# Shaping an antibody Fv against a Sphingomonadales heme oxygenase

An arginine reaches out from one of the target's helices into a cradle of acidic and aromatic antibody side chains. The target is a biliverdin-producing heme oxygenase from Sphingomonadales, and the binder is an antibody Fv.

Target sequence: MIAPSSARQALRRQTASDHDRVDQAYSTFDLRSRAGYRAFLRAQADPFLAVEAAIDRFDPAAILPDWPTRRRADLLREDLSDLGEPEPDPALLEIGAAERALGAIYVLEGSRLGGAMLARSVPPDLPGRFIRSTPAPQRWRTLIGLLDEHLVTPMQRDAAVDAAKEVFALFANSAERQKRTNDVE

Starting design: VH: QVQLVQSGPEVKKPGASVKVSCKASGYTFTKYDISWVRQAPGQGLEWLGWINPKTGNTNYAQKFQGRVTMTTDTSTSTASMELRSLRSDDTAVYYCAREYLKFSFFAEGPGTWWSDPWGQGTLVTVSS VL: DIQMTQSPVSLSASVGDRVTITCRASQSILRYLNWYQQKPGRAPKLLIYYASILHTGGPSRFSGRGSETEFSLTISSLQPEDFATYYCQQALFFTSTFGQGTKLEIK

Here is the predicted structure of the unmutated complex.
Amino acid sequence: MIAPSSARQALRRQTASDHDRVDQAYSTFDLRSRAGYRAFLRAQADPFLAVEAAIDRFDPAAILPDWPTRRRADLLREDLSDLGEPEPDPALLEIGAAERALGAIYVLEGSRLGGAMLARSVPPDLPGRFIRSTPAPQRWRTLIGLLDEHLVTPMQRDAAVDAAKEVFALFANSAERQKRTNDVE
Amino acid sequence: QVQLVQSGPEVKKPGASVKVSCKASGYTFTKYDISWVRQAPGQGLEWLGWINPKTGNTNYAQKFQGRVTMTTDTSTSTASMELRSLRSDDTAVYYCAREYLKFSFFAEGPGTWWSDPWGQGTLVTVSS
Amino acid sequence: DIQMTQSPVSLSASVGDRVTITCRASQSILRYLNWYQQKPGRAPKLLIYYASILHTGGPSRFSGRGSETEFSLTISSLQPEDFATYYCQQALFFTSTFGQGTKLEIK
């Protein structure tokens, strides 16, 4: 009898290919240049803002009380404005369940930590509010614990995995669209 | 072949400064950071900081803030580290190393920074 | 400041032995930990990155595991050329810290 994996392990394993697609799409932006960094942030704008707003409307306080302190939308908007990018117009998304909210939060918070690792490549004179926003391994650990606490059944874990896959797809699609736009230009 | 070749040994008096250079070859110099690490005789490794050659961005270990300056010259693919106000306990072999970033957008991916390759080391001796 | 503590400080073992070296972080570093091997008179050499990924060309007898604050490096069947000092390095975000080292001596 194989012991069941944790919710964190299920999320990591079952979204690995979705994450690889995002890595392929975003790795081609040259973060050491202004143009590459601007495109990197622009590609995140629509998916990040849509997903964060959907989490806010869901109001996950019962399962993640510190969610308000994890928001980064304003930081991203300020950085994009400083870089001369037009105001983003993100789609309206709905999150219908707590398990799906946790799946979405998992992706956004994981991208915060991944972004923080990438931030040392970004020119120091460029706006870095979003990519350098408070790295917090303790917040990640707290989130991981809450995933295991709240995602107990296979159905609950599947709902979180499905939401995480959808969010990864939004990020990957946006980066791929950004490259096509640049190529036409 | 990727290679980092460092300047030769230095002997300095307390209070002086030393500048160690590190010439890179075999790769695109501006795509990778350069880190500096020292090792006192019989001791372990001690990280000093890194520099991004494309942007000039640096990060120094707190212990060395105010005493260390790292620079690069992209036209010669050379990194330099200057340590000021030398003390006898600054006697060490100073290494440069190329910092590689494996890109990963997400924390659970295998992305991280590591040092490979390293230069041959430069002995700096500080004696009264 | 993230402090990295290795144990043991030194270790003697025989060829063919299974050897494990540990590294503890003072706070969570997720999986942002690397292992280096340094032979006497030589610069360090990367063995393992991201806690568990063997660097290209490294011998398959080396493996790493762990996350958060507890990490280990294992040599499954010790060889004479494995005589060296081993260092863990945390590589979380912008700063880096090395453990104090573990000297492996072959009996």

Every structure here is computed, and every verdict on binding comes from those predicted interfaces, with nothing measured. Binder residues are marked VH or VL and numbered sequentially along each chain; unmarked residues belong to the target.

That arginine is R120, salt-bridged to VH D33 and VH E99 and flanked by VH W50 and VH W113. Nearby, CDR-H3 reaches in among the target's helices. Each trial alters the running best, initially the starting design, and is compared with it.

## 1. VH E108K

Briefly, what does VH E108K do to binding? It impairs it severely, the prediction says.

In CDR-H3, VH E108 forms salt bridges with R8 and R12, hydrogen-bonds to Y106 and rests against W140. With lysine there, the complex has no reliable modelled arrangement. A positive charge facing these arginines probably turns attraction into repulsion.

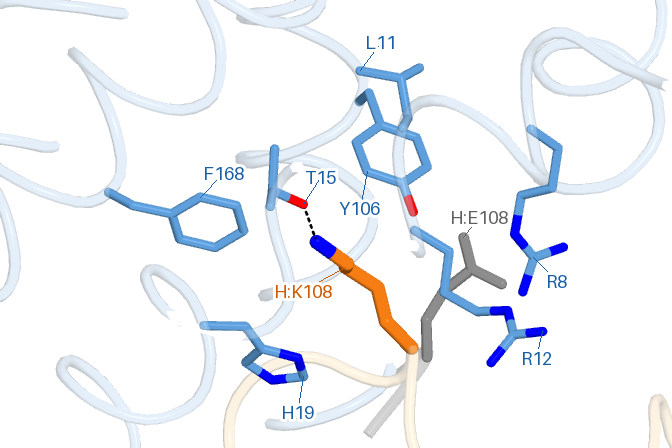
VH E108K near R8, R12 and Y106, with the old side chain in gray, the new one in orange and target residues in blue. Each close-up shows one of several predicted models, with close polar atoms joined by dashes; the text goes by what most predictions agree on, which may be fewer bonds.

## 2. VL F94L

What happens to binding if we go with VL F94L? Nothing much: it is predicted to stay roughly the same, and the running best stands.

This CDR-L3 phenylalanine lies against A119 and R120. Leucine keeps only the R120 contact, which suggests that neither the ring nor the contact with A119 is essential.

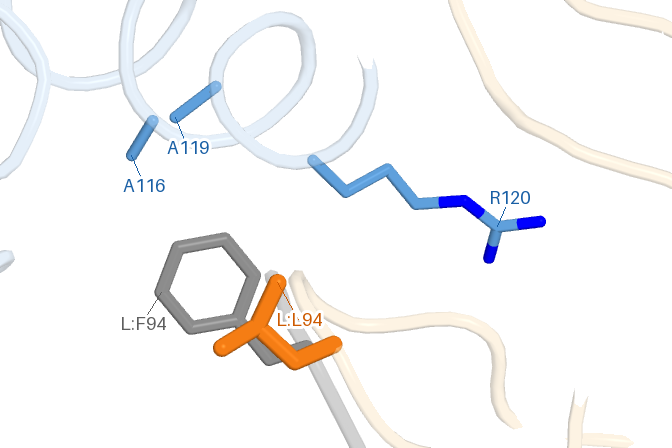
VL F94L beside A116, A119 and R120.

## 3. VH A107V

Is VH A107V a gain-of-affinity substitution? Yes, predicted affinity improves, and this design becomes the running best.

The CDR-H3 alanine makes a backbone-to-backbone hydrogen bond with G110 and sits against G110 and L113. Valine keeps all of this and also reaches W140. Its branched side chain seems to fill spare hydrophobic space without displacing the backbone.

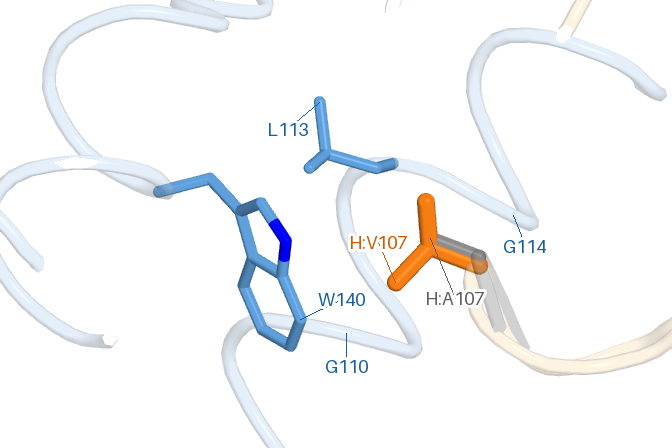
VH A107V among G110, L113 and W140.

## 4. VH Y32D, VL Y32H and VL F94L

In short, how do VH Y32D, VL Y32H and VL F94L affect binding? They impair it in the model and are dropped.

VH position 32, in CDR-H1, only grazes R32 with either side chain. In CDR-L1, VL H32 meets M117 as the tyrosine does, and VL L94 again gives up A119. Since VL F94L alone is about neutral, suspicion falls on the tyrosine replacements, though the contacts do not explain the loss.

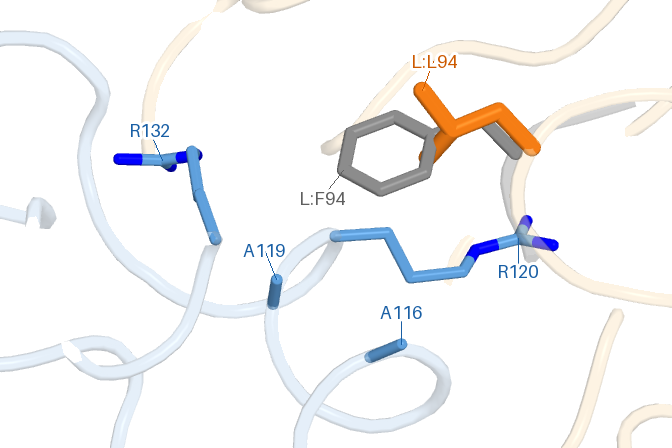
VL F94L with A119, R120 and R132.

## 5. VH T30V, VH S104T and VL Y32W

What happens if we go with VH T30V, VH S104T and VL Y32W? Predicted binding gets weaker, so the running best stays.

Before and after, VH position 30 in CDR-H1 merely brushes R32, and VH position 104 in CDR-H3 skims D23, G114 and L118. VL W32 adds L113 to the tyrosine's contact with M117. Meanwhile, VH W113 gains packing against M117 and VL F93 loses it. The larger ring may crowd its neighbours, but no single change can be blamed.

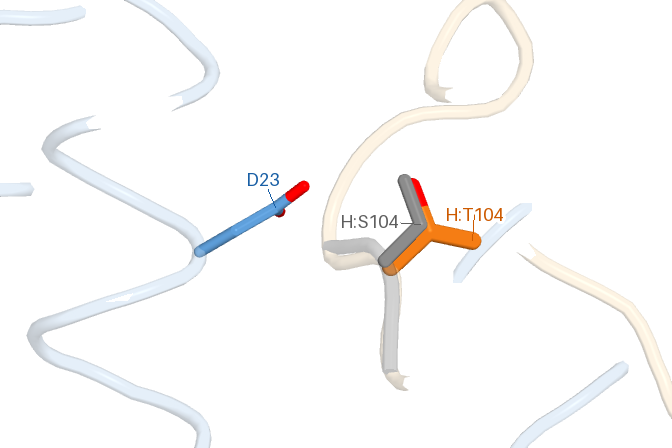
VH S104T next to D23.

## 6. VH L101N

Does VH L101N raise affinity? No, it reduces computed affinity and is not kept.

VH L101, in CDR-H3, lies against L118, whereas asparagine finds no lasting partner on the target. A polar amide is probably a poor substitute in this leucine-to-leucine contact.

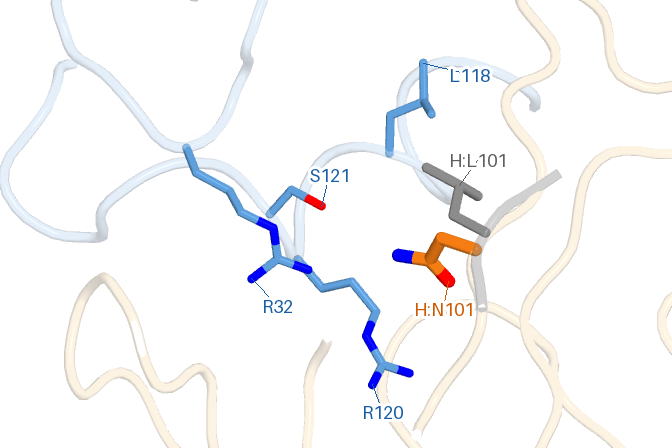
VH L101N near L118, R120 and S121.

## 7. VL R31E, VL A91E and VL F94E

Briefly, what do VL R31E, VL A91E and VL F94E do to binding? They are predicted to improve it, and all three enter the running best.

In CDR-L1, VL R31 puts a positive charge close to R12, and glutamate replaces that with a salt bridge. In CDR-L3, VL A91 hardly reaches M117, while VL E91 forms a salt bridge with R120. VL E94 still lies against R120 but loses A119.

Elsewhere, VL Y50 gains a hydrogen bond to R12 and VH N52 gains one to the R120 backbone. The salt bridge from VH E108 to R12, seen in the starting design, also returns. Better charge matching is the likely explanation, although the credit belongs to the set.

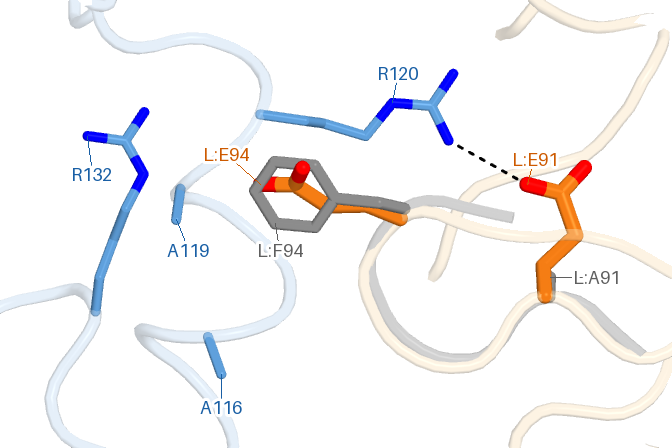
VL F94E and VL A91E near A116, R120 and R132.

## 8. VH F105R

What happens to binding with VH F105R? It gets much weaker in the prediction, and the change is discarded.

VH F105, in CDR-H3, nestles among V22, Y26, Q44, S111 and F171, with its backbone hydrogen-bonded to D23. Arginine keeps that bond, touches F40 and S111, and hydrogen-bonds to Q44 and the S111 backbone. However, it loses V22, Y26 and F171, and VH E108 loses its hydrogen bond to Y106. The new polar contacts apparently cannot pay for putting a charge in a largely hydrophobic pocket.

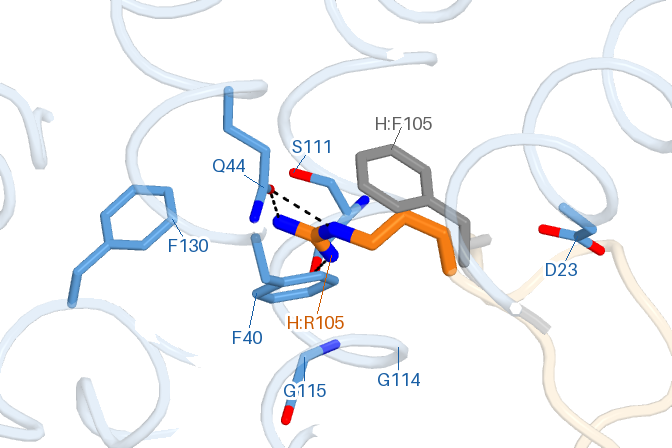
VH F105R among D23, F40, Q44 and S111.

## 9. VH T30P, VL Y50I and VL F93L

Do VH T30P, VL Y50I and VL F93L bring a gain in affinity? No, predicted affinity falls sharply, leaving the running best as it is.

VH P30 stays at the fringe of R32, like the threonine. In CDR-L2, VL I50 lacks the hydroxyl of the tyrosine, and the hydrogen bond to R12 disappears. In CDR-L3, VL F93 spans L113, A116, M117, P135 and P137, of which leucine retains only A116. Both losses plausibly matter, but their shares are unknown.

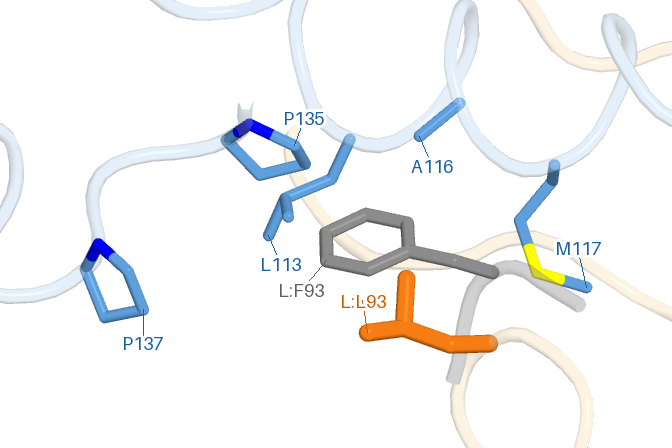
VL F93L with L113, A116, M117, P135 and P137.

## 10. VL F93G

In brief, what does VL F93G mean for binding? It impairs modelled binding and is not carried forward.

Glycine leaves only a faint touch on M117 where the ring covers a broad nonpolar patch. VH N52 also loses its hydrogen bond to the R120 backbone. With no other change involved, this points to the phenylalanine as a real contributor.

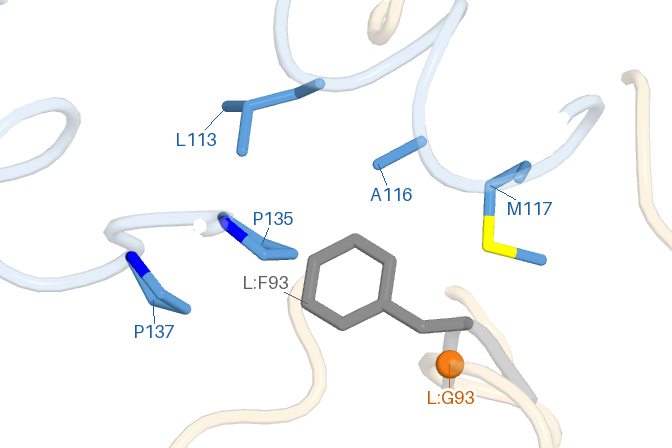
VL F93G facing L113, A116, M117, P135 and P137.

## 11. VH F105R, VL E31R and VL F93G

What if we go with VH F105R, VL E31R and VL F93G? Binding is expected to get far weaker, and none is kept.

VH R105 again hydrogen-bonds to Q44 but loses Y26 and F171, and here it also lies near the like charge of R72. VL R31 forfeits the salt bridge to R12, and VL G93 only grazes M117 and R120. The result fits the separate losses from VH F105R and VL F93G, but cannot show what VL E31R adds.

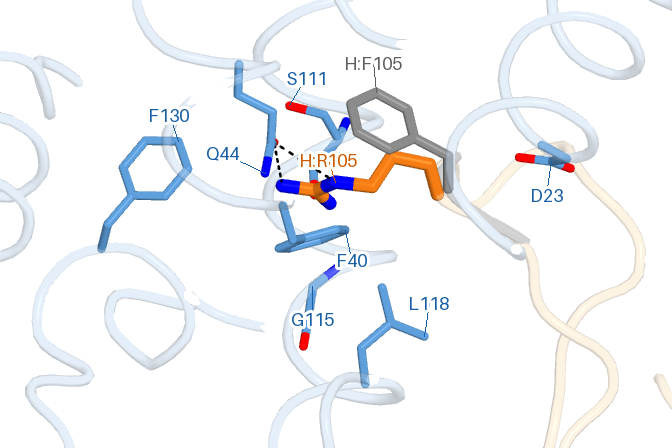
VH F105R near D23, F40, Q44 and S111.

## 12. VH F103R, VH E108D and VL F93G

Is the combination of VH F103R, VH E108D and VL F93G an affinity gain? No, computed affinity drops steeply, so the running best holds.

VH F103, in CDR-H3, rests on D23, Y26, S27 and L118. Arginine keeps packing against S27 and L118, adds L31, and hydrogen-bonds to the backbones of Y26, S27 and F29. The shorter VH D108 keeps the salt bridge to R8 but not the one to R12, and VL G93 again vacates its patch.

VL E31 also loses R12, and VH L101 loses L118. VL F93G is unfavourable alone, and the further cost cannot be divided between the VH changes.

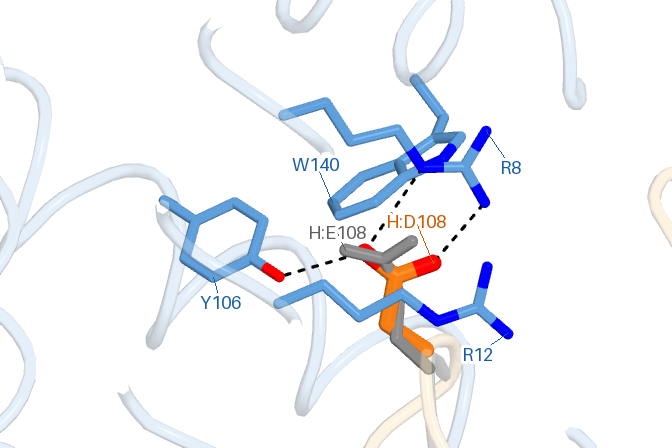
VH E108D with R8, R12, Y106 and W140.

## 13. VH F105D

Briefly, how does VH F105D affect binding? It impairs it badly in the prediction and is set aside.

With aspartate replacing the ring that meets V22, Y26 and F171, the model finds no dependable bound arrangement. Since arginine also fares poorly here, the pocket seems to disfavour charge of either sign.

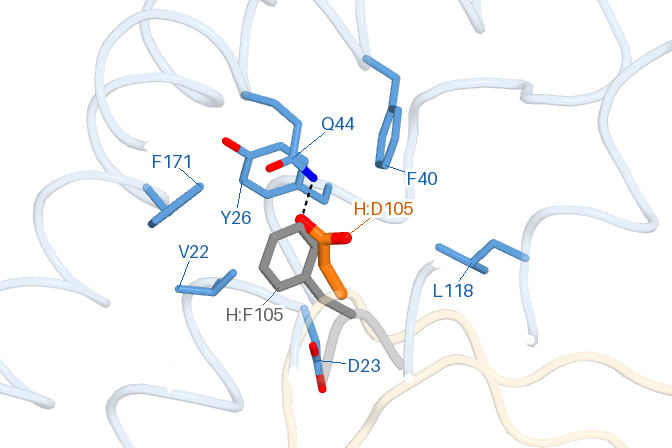
VH F105D with V22, D23, Y26, Q44 and F171.

## 14. VH V107G, VH E108D and VL E31R

What happens to binding with VH V107G, VH E108D and VL E31R? It is predicted to weaken, and the running best is retained.

VH G107 preserves the backbone hydrogen bond to G110 but sheds the valine's packing against G110, L113 and W140. VH D108 holds R8 and Y106, again without a salt bridge to R12. VL R31 puts a positive charge back beside R12, and VL Y50 loses its hydrogen bond there. Lost packing and poorer charge pairing may both contribute.

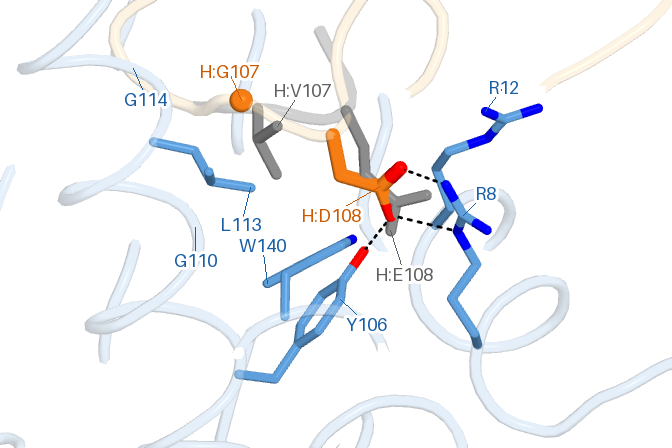
VH E108D and VH V107G near R8, R12, G110, L113 and W140.

## 15. VH F105M, VH E108W and VL F93Y

Do VH F105M, VH E108W and VL F93Y increase affinity? No, they greatly reduce predicted affinity and are dropped.

VH M105 keeps V22, Y26 and Q44 and adds F40, but loses S111 and F171. VH W108 spreads over R12, H19, Y106, G110, W140 and F168, at the price of the glutamate's salt bridges. VL Y93 touches only A116 and T134. VL E94 gains a salt bridge to R132, while VH F106 slips off Y106 and V107. Extra bulk seems not to replace charge pairing, though any of the three changes could be responsible.

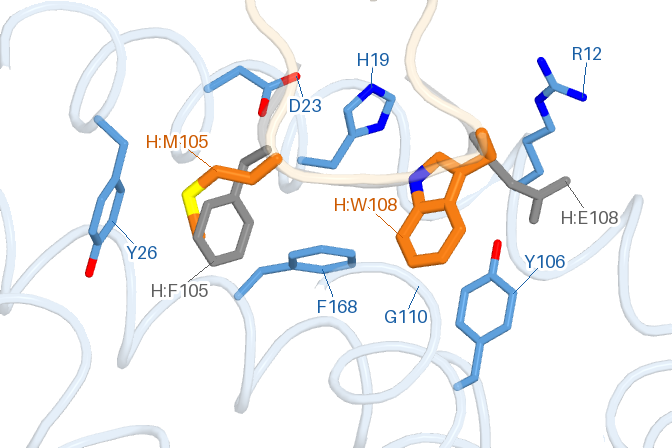
VH F105M and VH E108W among R12, H19, Y26, Y106 and F168.

## What does this target want from a binder?

The overall best is the design from trial 7, carrying VH A107V, VL R31E, VL A91E and VL F94E. Its interface is modelled with confidence, and its predicted binding is far better than that of the starting design.

Final design: VH: QVQLVQSGPEVKKPGASVKVSCKASGYTFTKYDISWVRQAPGQGLEWLGWINPKTGNTNYAQKFQGRVTMTTDTSTSTASMELRSLRSDDTAVYYCAREYLKFSFFVEGPGTWWSDPWGQGTLVTVSS VL: DIQMTQSPVSLSASVGDRVTITCRASQSILEYLNWYQQKPGRAPKLLIYYASILHTGGPSRFSGRGSETEFSLTISSLQPEDFATYYCQQELFETSTFGQGTKLEIK

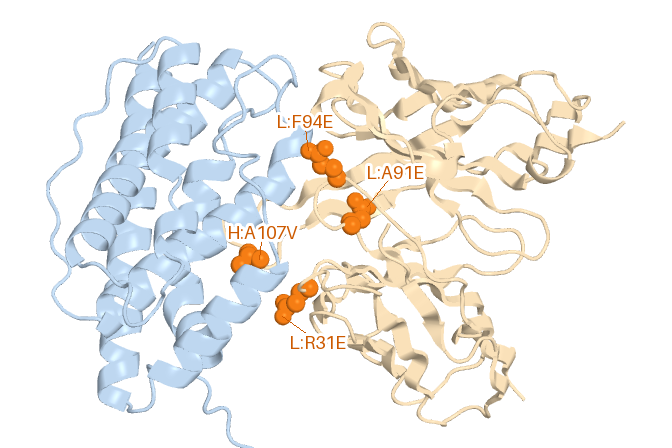
The whole final complex, with the target in pale blue, the binder in pale orange and side chains that differ from the start as orange spheres.

The predictions favor acidic side chains facing the target's arginines. VH E108 pairs with R8 and R12, and VL E31 and the hydroxyl of VL Y50 also engage R12. VH D33, VH E99 and VL E91 surround R120, although the VL glutamates are tested for gain only as a group.

They also favor well-fitted hydrophobic side chains: phenylalanine at VH 105 and VL 93, leucine at VH 101 against L118, and valine at VH 107 reaching W140. VH F103 and VH F106 pack broadly too, but neither is tested alone. VL 94 appears more tolerant, accepting leucine with little effect.

The predictions argue against positive charge beside R8 and R12, either charge at VH 105, a polar replacement at VH 101, and stripping the ring from VL 93. New hydrogen bonds or added bulk are no assurance of a better design when they displace existing packing or salt bridges.